The surface this nanobody covers is a patch of strands, short helices and loops, mixing nonpolar side chains with exposed backbone. It belongs to a bacterial putative collagen-binding domain-containing protein, and the sequence here may be just one domain.

Target: MRNNLGYTVSYANKMDLAKMTPKGGLSSTGYCLAQTPSVGAEYLVYAPNGGSFTVNLSATTRVLNVEWFDPSSGSTTSGGSVSGGSTQTFTPPFSGDAVLYLVDAAGHN

Starting nanobody: QVQLVESGGGLVRPGGSLRLSCAASGSILNNLLVGWYRQAPGKQRELVARILFSGFTYYADSVKGRFTISRDNAKNAVYLQMNSLKPEDTAVYYCNAEDFRDEGVEYWGQGTQVTVSS

This is the structural model for those sequences.
């Protein structure tokens, strides 16, 4: 059973969803919501098949915090951080579909 | 290309319920980010609810706990169940869709009036 409803409530409390728009071309998965100001950028990426994928982070040069959400377990896992400025490869730390959340270390909250 | 048709608006007393429907054509729901916006007289259009990838949902603070967005892939439709309606919910409600493949392109329905009054 997926815990998507609980996950959605948690991410809504962290994300500025009013400003995020589809930018599917930023990820190899085709499923990306983002807002990309130079400060305060955030990305939400869905990988329906799991496995490694890319995200084009060239809109910001700042450090982004990495969070993973496993829809099958409802668990979140920190992925550390990554610098923007280029396309990066991400590998979920679990099998199955995956959600990646990236947010500027300065954040918007 | 993508067409959105809203229905289900009307006049209702405070505390009542309405269910809005948005039927989409020209693309399947999996390719679309669908949301409901509303615009009251003299106000800017505001986001009310969105349904994200795989059924993830977002709600504006003003409607949390009262409104529920859902989708039916077989009917290619999105719904907004509105409970405990207040006069402040009076507005034209618009369905909006953005296609992940056509970034920056938005599609809007015609709007449906919701009026909450004694």
């Amino acid at each position: 059973m997926r815990n998507n409803l609980g996950y959605t409530v948690s991410y809504a409390n962290k994300m500025d969803l009013a400003k995020m728009t589809p930018k599917g071309g930023l990820s190899s998965t085709g499923y990306c919501l983002a807002q990309t100001p130079s400060v305060g950028a955030e990305y939400l990426v869905y990988a329906p098949n799991g496995g490694s994928f890319t995200v084009n982070l060239s809109a910001t040069t700042r450090v982004l915090n990495v969070e993973w959400f496993d829809p099958s377990s409802g668990s979140t896992t920190s992925g550390g951080s990554v610098s923007g400025g280029s396309t990066q490869t991400f590998t979920p730390p679990f099998s199955g579909d995956a959600v990646l959340y990236l947010v500027d270390a300065a954040g918007h909250n | 290309q993508v067409q959105l048709v809203e229905s289900g608006g009307g006049l209702v007393r405070p505390g009542g319920s309405l269910r809005l429907s948005c039927a989409a054509s020209g693309s399947i729901l999996n390719n679309l980010l669908v949301g409901w916006y509303r615009q009251a007289p003299g106000k800017q259009r505001e986001l009310v609810a969105r349904i994200l990838f795989s059924g993830f949902t977002y709600y504006a603070d003003s409607v949390k706990g009262r409104f529920t967005i859902s989708r039916d892939n077989a009917k290619n439709a999105v719904y907004l169940q509105m409970n405990s309606l207040k006069p402040e919910d009076t507005a034209v409600y618009y369905c909006n869709a953005e296609d992940f493949r056509d970034e920056g392109v938005e599609y809007w329905g015609q709007g449906t009036q919701v009026t909450v009054s004694s």

Structures and outcomes alike are computed rather than measured, with each mutation judged by how a prediction model scores the interface. Each mutant is built on and compared with the best design so far, the template. Mutations are always in the nanobody, and numbering runs sequentially along each chain, not by an antibody scheme.

## Tyrosine at 50

What does Arg50 to Tyr do in CDR2? It is predicted to weaken binding. Arginine hydrogen-bonds to the backbone of target Leu17 and Met20, which tyrosine probably cannot reproduce, although the mutant's placement is too uncertain to tell.

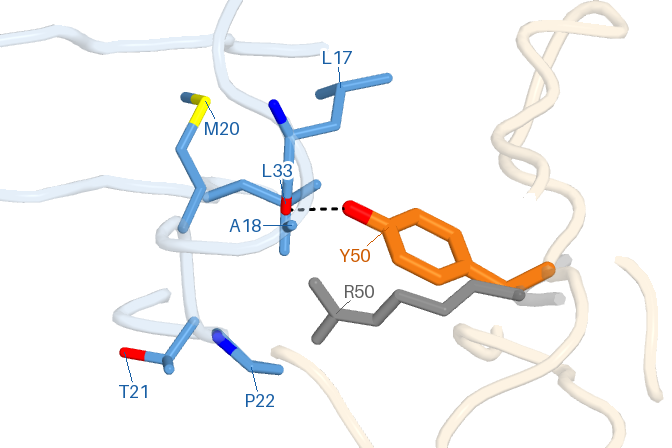
Arg50 to Tyr, with the old side chain gray, the new one orange, and target residues including Leu17 and Met20 blue. The close-ups each come from a single predicted structure, whose polar contacts are dashed; the description keeps to bonds found in a majority of the models.

## Aspartate at 50, leucine at 53

And Arg50 to Asp with Phe53 to Leu? The modelled interface deteriorates sharply, leaving no reliable pose. Aspartate cannot donate arginine's hydrogen bonds, and leucine lacks the ring that meets target Tyr31 and Tyr46. Either loss could matter.

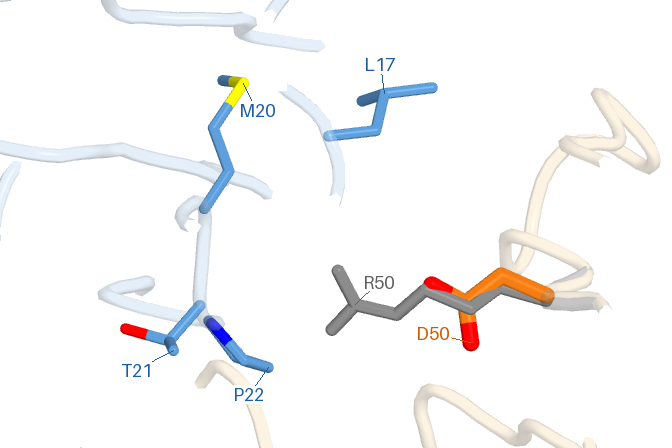
Arg50 to Asp, overlaid on the earlier pose, near target Leu17 and Met20.

## Threonine at 56

How does Phe56 to Thr fare, further along CDR2? It is computed to be unfavorable. Phenylalanine rests against target Thr8, and the smaller threonine may cover too little surface, but its own contacts are uncertain.

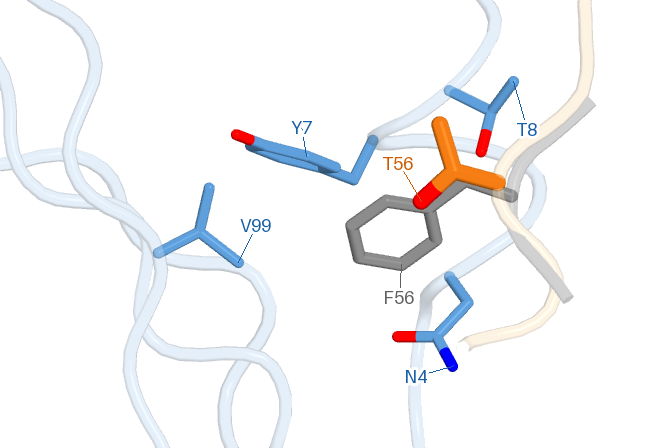
Phe56 to Thr, overlaid on the earlier pose, near target Thr8 and Val99.

## Tyrosine at 56

What about Phe56 to Tyr? The score is essentially unchanged, so the template keeps phenylalanine. In place of target Thr8, tyrosine meets Ala12, Met15, Leu44, Phe69 and Val99, suggesting that this nonpolar region accepts either ring.

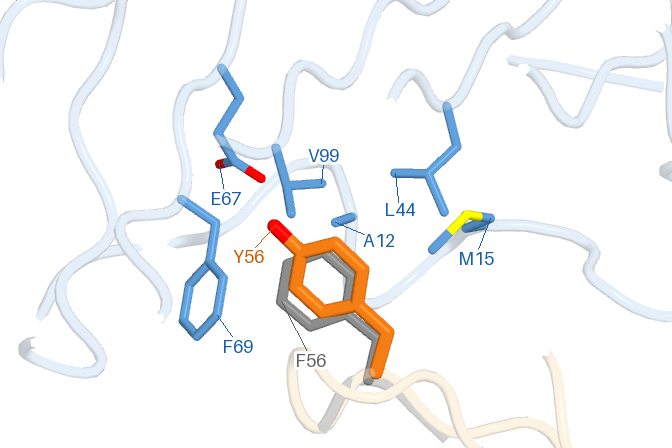
Phe56 to Tyr, with the old binder overlaid on the new pose, near target Met15, Leu44 and Phe69.

## Glycine at 54

What follows from Ser54 to Gly in CDR2? The modelled interface improves, and this becomes the template. Serine lies against target Tyr46, whereas glycine only grazes Tyr46 and Pro71. Nanobody Phe56 now reaches target Leu44, perhaps because glycine lets the loop settle differently.

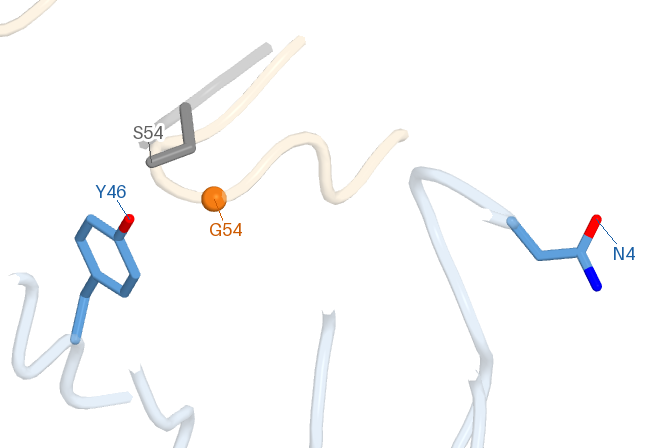
Ser54 to Gly beside target Asn4 and Tyr46.

## Isoleucine at 55

How does the neighboring Gly55 to Ile turn out? It is predicted to strengthen binding and is carried forward. Glycine has no consistent partner, while isoleucine nestles against target Tyr46, Phe69 and Pro71, plausibly burying nonpolar surface. Nanobody Phe56 also gains target Phe69 and Val99, and nanobody Tyr58 gains target Ala18.

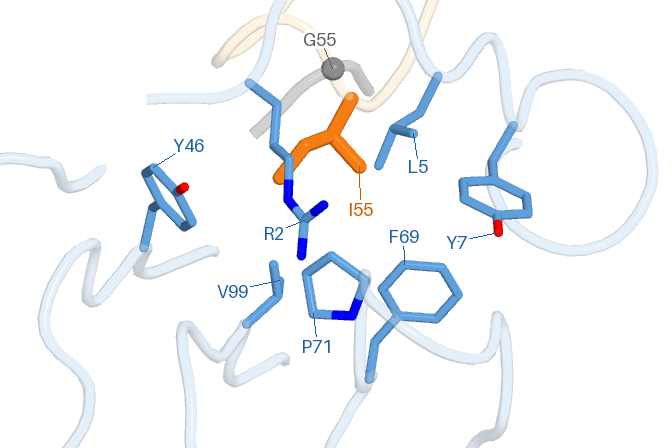
Gly55 to Ile with target Tyr46, Phe69 and Pro71.

## Aspartate at 98

Does Glu98 to Asp in CDR3 make a difference? The mutant is inferior by the score. Both acids touch target Pro22, so the contacts do not explain the preference for the longer one.

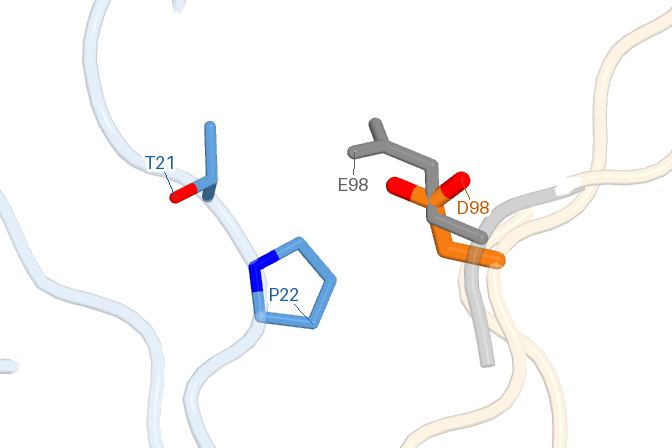
Glu98 to Asp beside target Thr21 and Pro22.

## Aspartate at 58, glutamine at 103

What happens with Tyr58 to Asp in CDR2 and Glu103 to Gln in CDR3? The pair is computed to be unfavorable. Position 58 keeps target Leu17 but loses target Ala18, as nanobody Leu47 also loses Ala18. Position 103 stays against target Lys23, and nanobody Phe53 gains target Leu33. The cost could lie in the missing ring or the missing charge beside lysine.

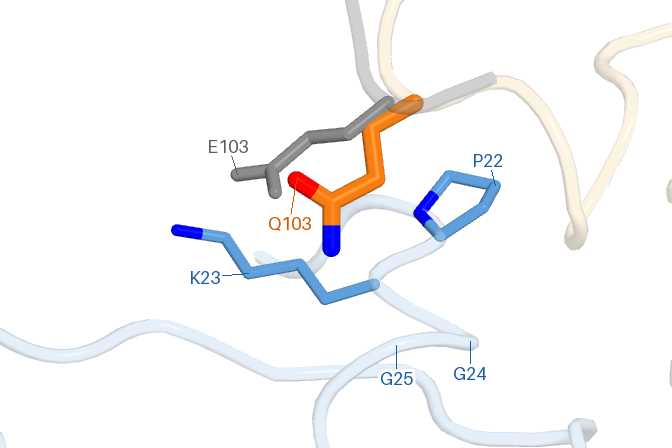
Glu103 to Gln near target Lys23, Gly24 and Gly25.

## Arginine at 98, tryptophan at 99

How does CDR3 respond to Glu98 to Arg with Asp99 to Trp? Predicted binding weakens. The nanobody shifts, and both positions leave target Pro22: arginine hydrogen-bonds to the target's Ser73 backbone and touches Gly74, while tryptophan brushes Phe69. Nanobody Phe100 loses target Pro22 and Cys32, and nanobody Phe56 loses target Leu44, which apparently outweighs the new contacts.

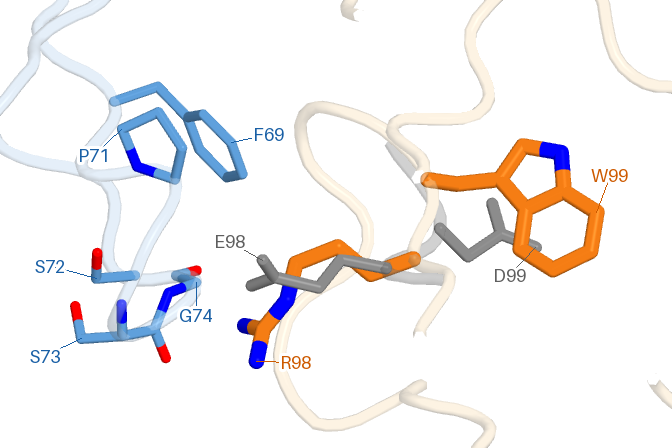
Glu98 to Arg and Asp99 to Trp, with the old binder overlaid on the new pose, near target Phe69, Ser73 and Gly74.

## Isoleucine at 98, glutamate at 99

And Glu98 to Ile with Asp99 to Glu? The modelled interface deteriorates. Position 98 still rests on target Pro22 and position 99 still skims it, but the pose moves and nanobody Glu103 loses target Lys23. Neither mutation can be singled out.

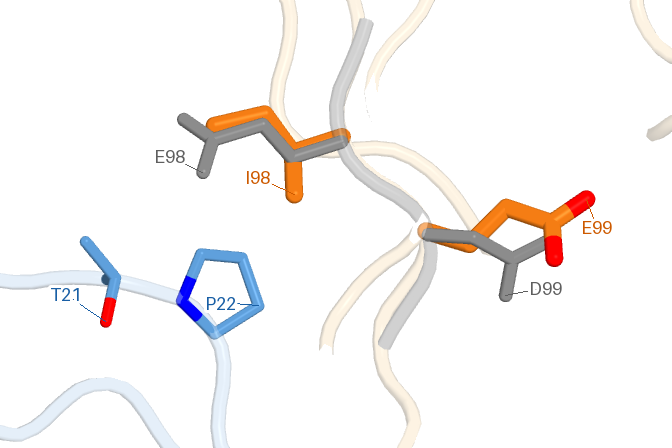
Glu98 to Ile and Asp99 to Glu beside target Thr21 and Pro22.

## Arginine at 52

What does Leu52 to Arg do in CDR2? It is predicted to weaken binding greatly. Arginine keeps leucine's contacts with target Leu17 and Leu33 and adds a hydrogen bond to the Leu17 backbone. However, nanobody Arg50 loses its bonds to target Leu17 and Met20, and nanobody Leu47 leaves target Ala18. The neighboring positive charges may be competing for the same backbone.

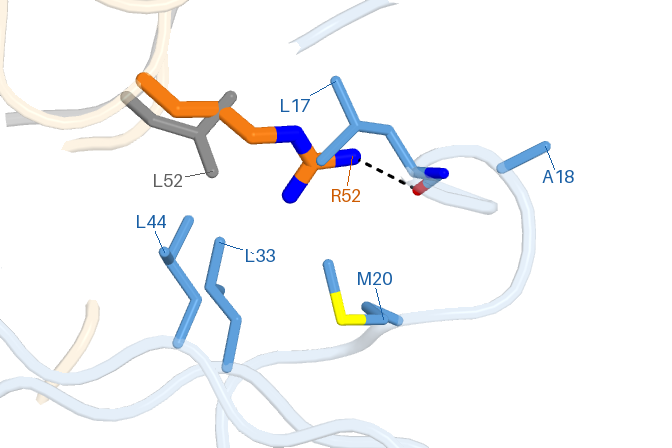
Leu52 to Arg among target Leu17, Met20 and Leu33.

## Tyrosine at 54, glutamine at 56

Where does Gly54 to Tyr with Phe56 to Gln lead? The result is far inferior by the score. Glycine only brushes target Leu5, and tyrosine adds packing against Tyr46 and Pro71. Glutamine, though, keeps only target Leu44, giving up phenylalanine's Tyr11, Phe69 and Val99. Lost burial at 56 and added bulk at 54 could both contribute.

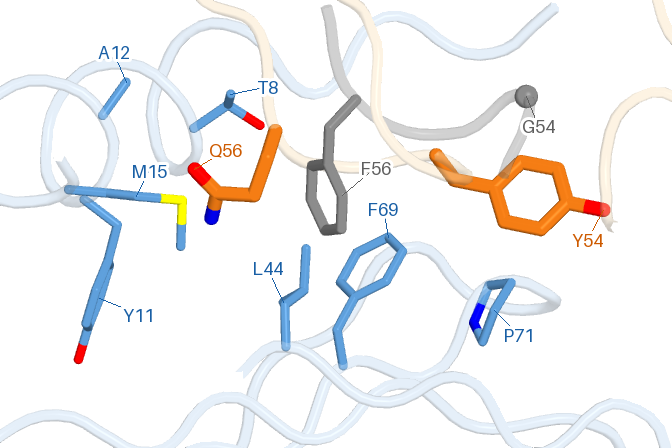
Gly54 to Tyr and Phe56 to Gln with target Tyr11, Leu44, Phe69 and Pro71.

## Isoleucine at 53

How does Phe53 to Ile compare? It is computed to be unfavorable. The ring spans target Tyr31, Leu44 and Tyr46, while isoleucine reaches only Tyr46. Being nonpolar seems insufficient without the ring's breadth.

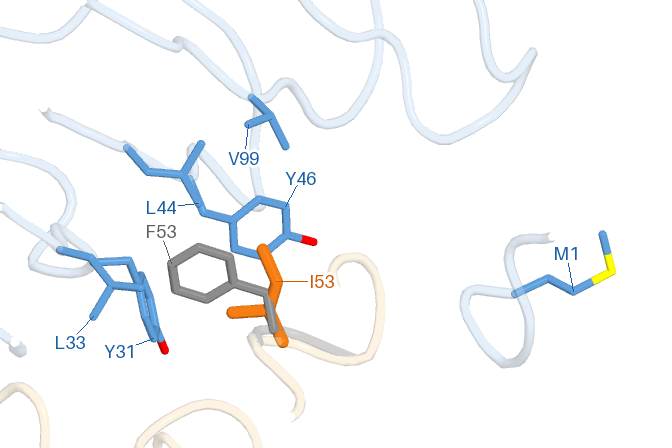
Phe53 to Ile with target Tyr31, Leu44 and Tyr46.

## Glutamate at 53

What about Phe53 to Glu? The modelled interface deteriorates severely, and the nanobody cannot be placed with confidence. A charged group is probably a poor match for the ring's partners, target Tyr31, Leu44 and Tyr46.

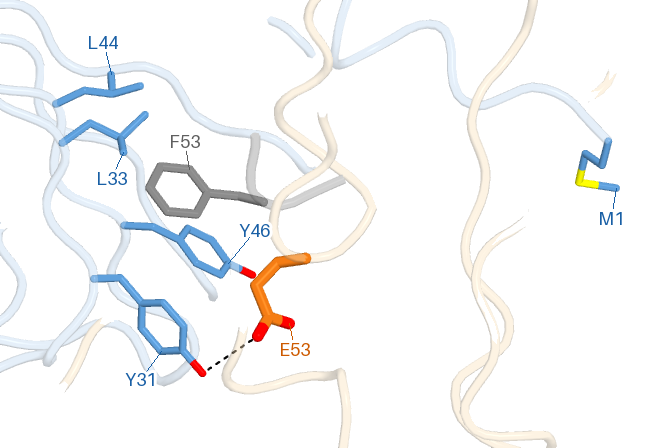
Phe53 to Glu near target Tyr31, Leu44 and Tyr46.

## Glycine at 56, arginine at 59

What comes of Phe56 to Gly with Tyr59 to Arg in CDR2? Predicted binding is much weaker, with no dependable pose. Tyr59 has no regular target partner, so removing the ring from target Tyr11, Leu44, Phe69 and Val99 is the likelier cause, though this mutant cannot separate the two.

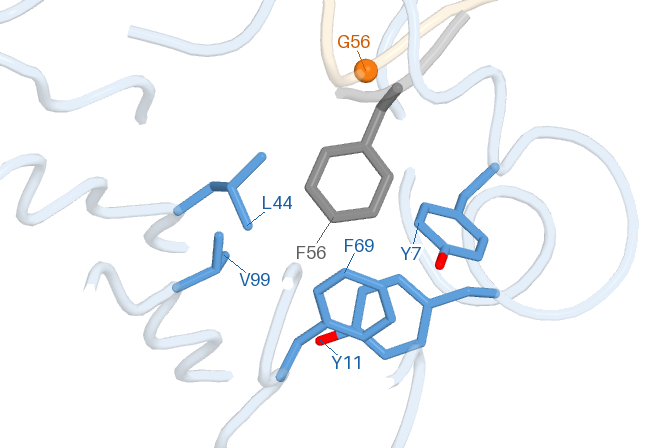
Phe56 to Gly, overlaid on the earlier pose, near target Tyr11, Leu44, Phe69 and Val99.

## Valine at 54

How does Gly54 to Val fare? By the score, it is inferior. Glycine's light touch on target Leu5 disappears, valine finds no lasting contact, and nanobody Tyr58 loses target Ala18. A branched side chain may restrict the loop's shape.

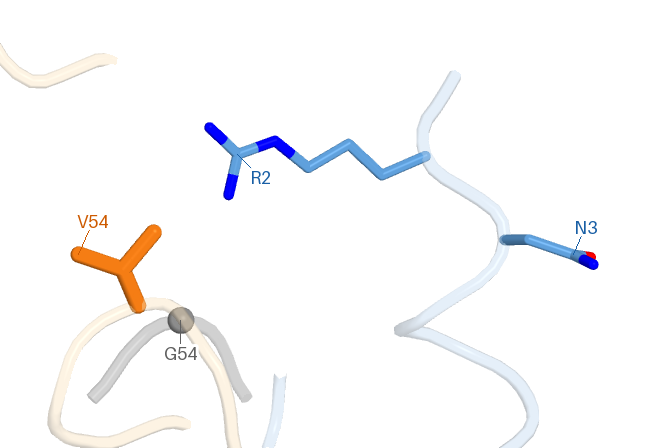
Gly54 to Val near target Arg2 and Asn3.

## Serine at 53, aspartate at 54

And Phe53 to Ser with Gly54 to Asp? The combination is computed to be highly unfavorable, and its pose is unresolved. It removes both the ring against target Tyr31, Leu44 and Tyr46 and glycine's flexibility, either of which may hurt.

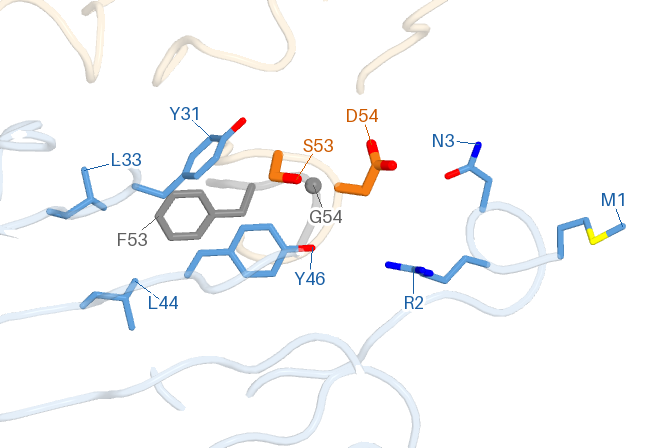
Phe53 to Ser and Gly54 to Asp near target Tyr31, Leu44 and Tyr46.

## Aspartate at 30, isoleucine at 52

What do Asn30 to Asp in CDR1 and Leu52 to Ile in CDR2 bring? The mutant is superior by the score and becomes the template. Position 30 trades a glancing contact with target Tyr31 for packing against Met1, while isoleucine retains target Leu17 and Leu33. Nanobody Arg50 adds a hydrogen bond to the target's Ala18 backbone, and nanobody Phe53 and Arg71 gain target Met1. The fit may be snugger, but the credit cannot be divided.

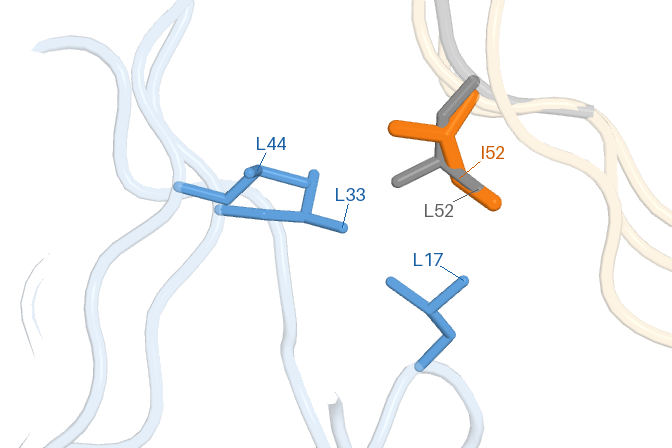
Leu52 to Ile with target Leu17, Leu33 and Leu44.

## What this target wants

The best design carries Asn30 to Asp, Leu52 to Ile, Ser54 to Gly and Gly55 to Ile. It is far superior to the start by the score, with a confidently predicted interface.

Final nanobody: QVQLVESGGGLVRPGGSLRLSCAASGSILDNLLVGWYRQAPGKQRELVARIIFGIFTYYADSVKGRFTISRDNAKNAVYLQMNSLKPEDTAVYYCNAEDFRDEGVEYWGQGTQVTVSS

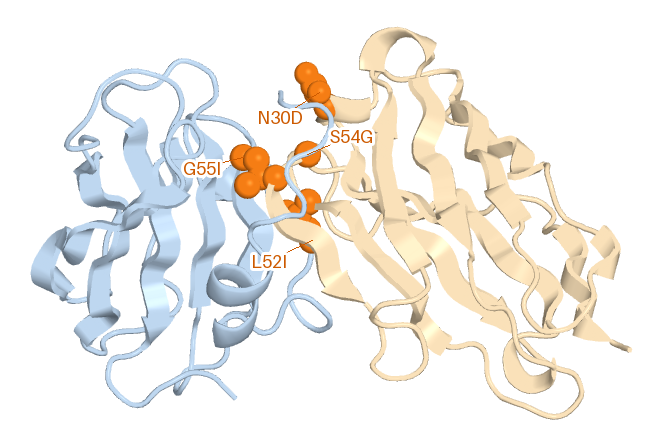
The final complex, with the target pale blue, the nanobody pale orange and the changed side chains as orange spheres.

The predictions favor an interface carried by CDR2. They prefer phenylalanine at 53 across target Tyr31, Leu44 and Tyr46, and an aromatic ring at 56 against target Tyr11, Leu44, Phe69 and Val99. Between these, glycine suits 54, and isoleucine at 55 covers target Tyr46 and Pro71. Arginine at 50 supplies hydrogen bonds to the backbone of target Leu17, Ala18 and Met20, best accompanied by an aliphatic residue at 52.

Around that core, the favored design keeps Tyr58 on target Leu17 and Ala18, Glu98 and Phe100 on target Pro22, and Glu103 in a salt bridge with target Lys23, though of these only Glu98 is tested alone. The predictions argue against replacing Arg50 or Glu98, placing another arginine at 52, adding bulk at 54, or exchanging the rings at 53 and 56 for small or charged side chains.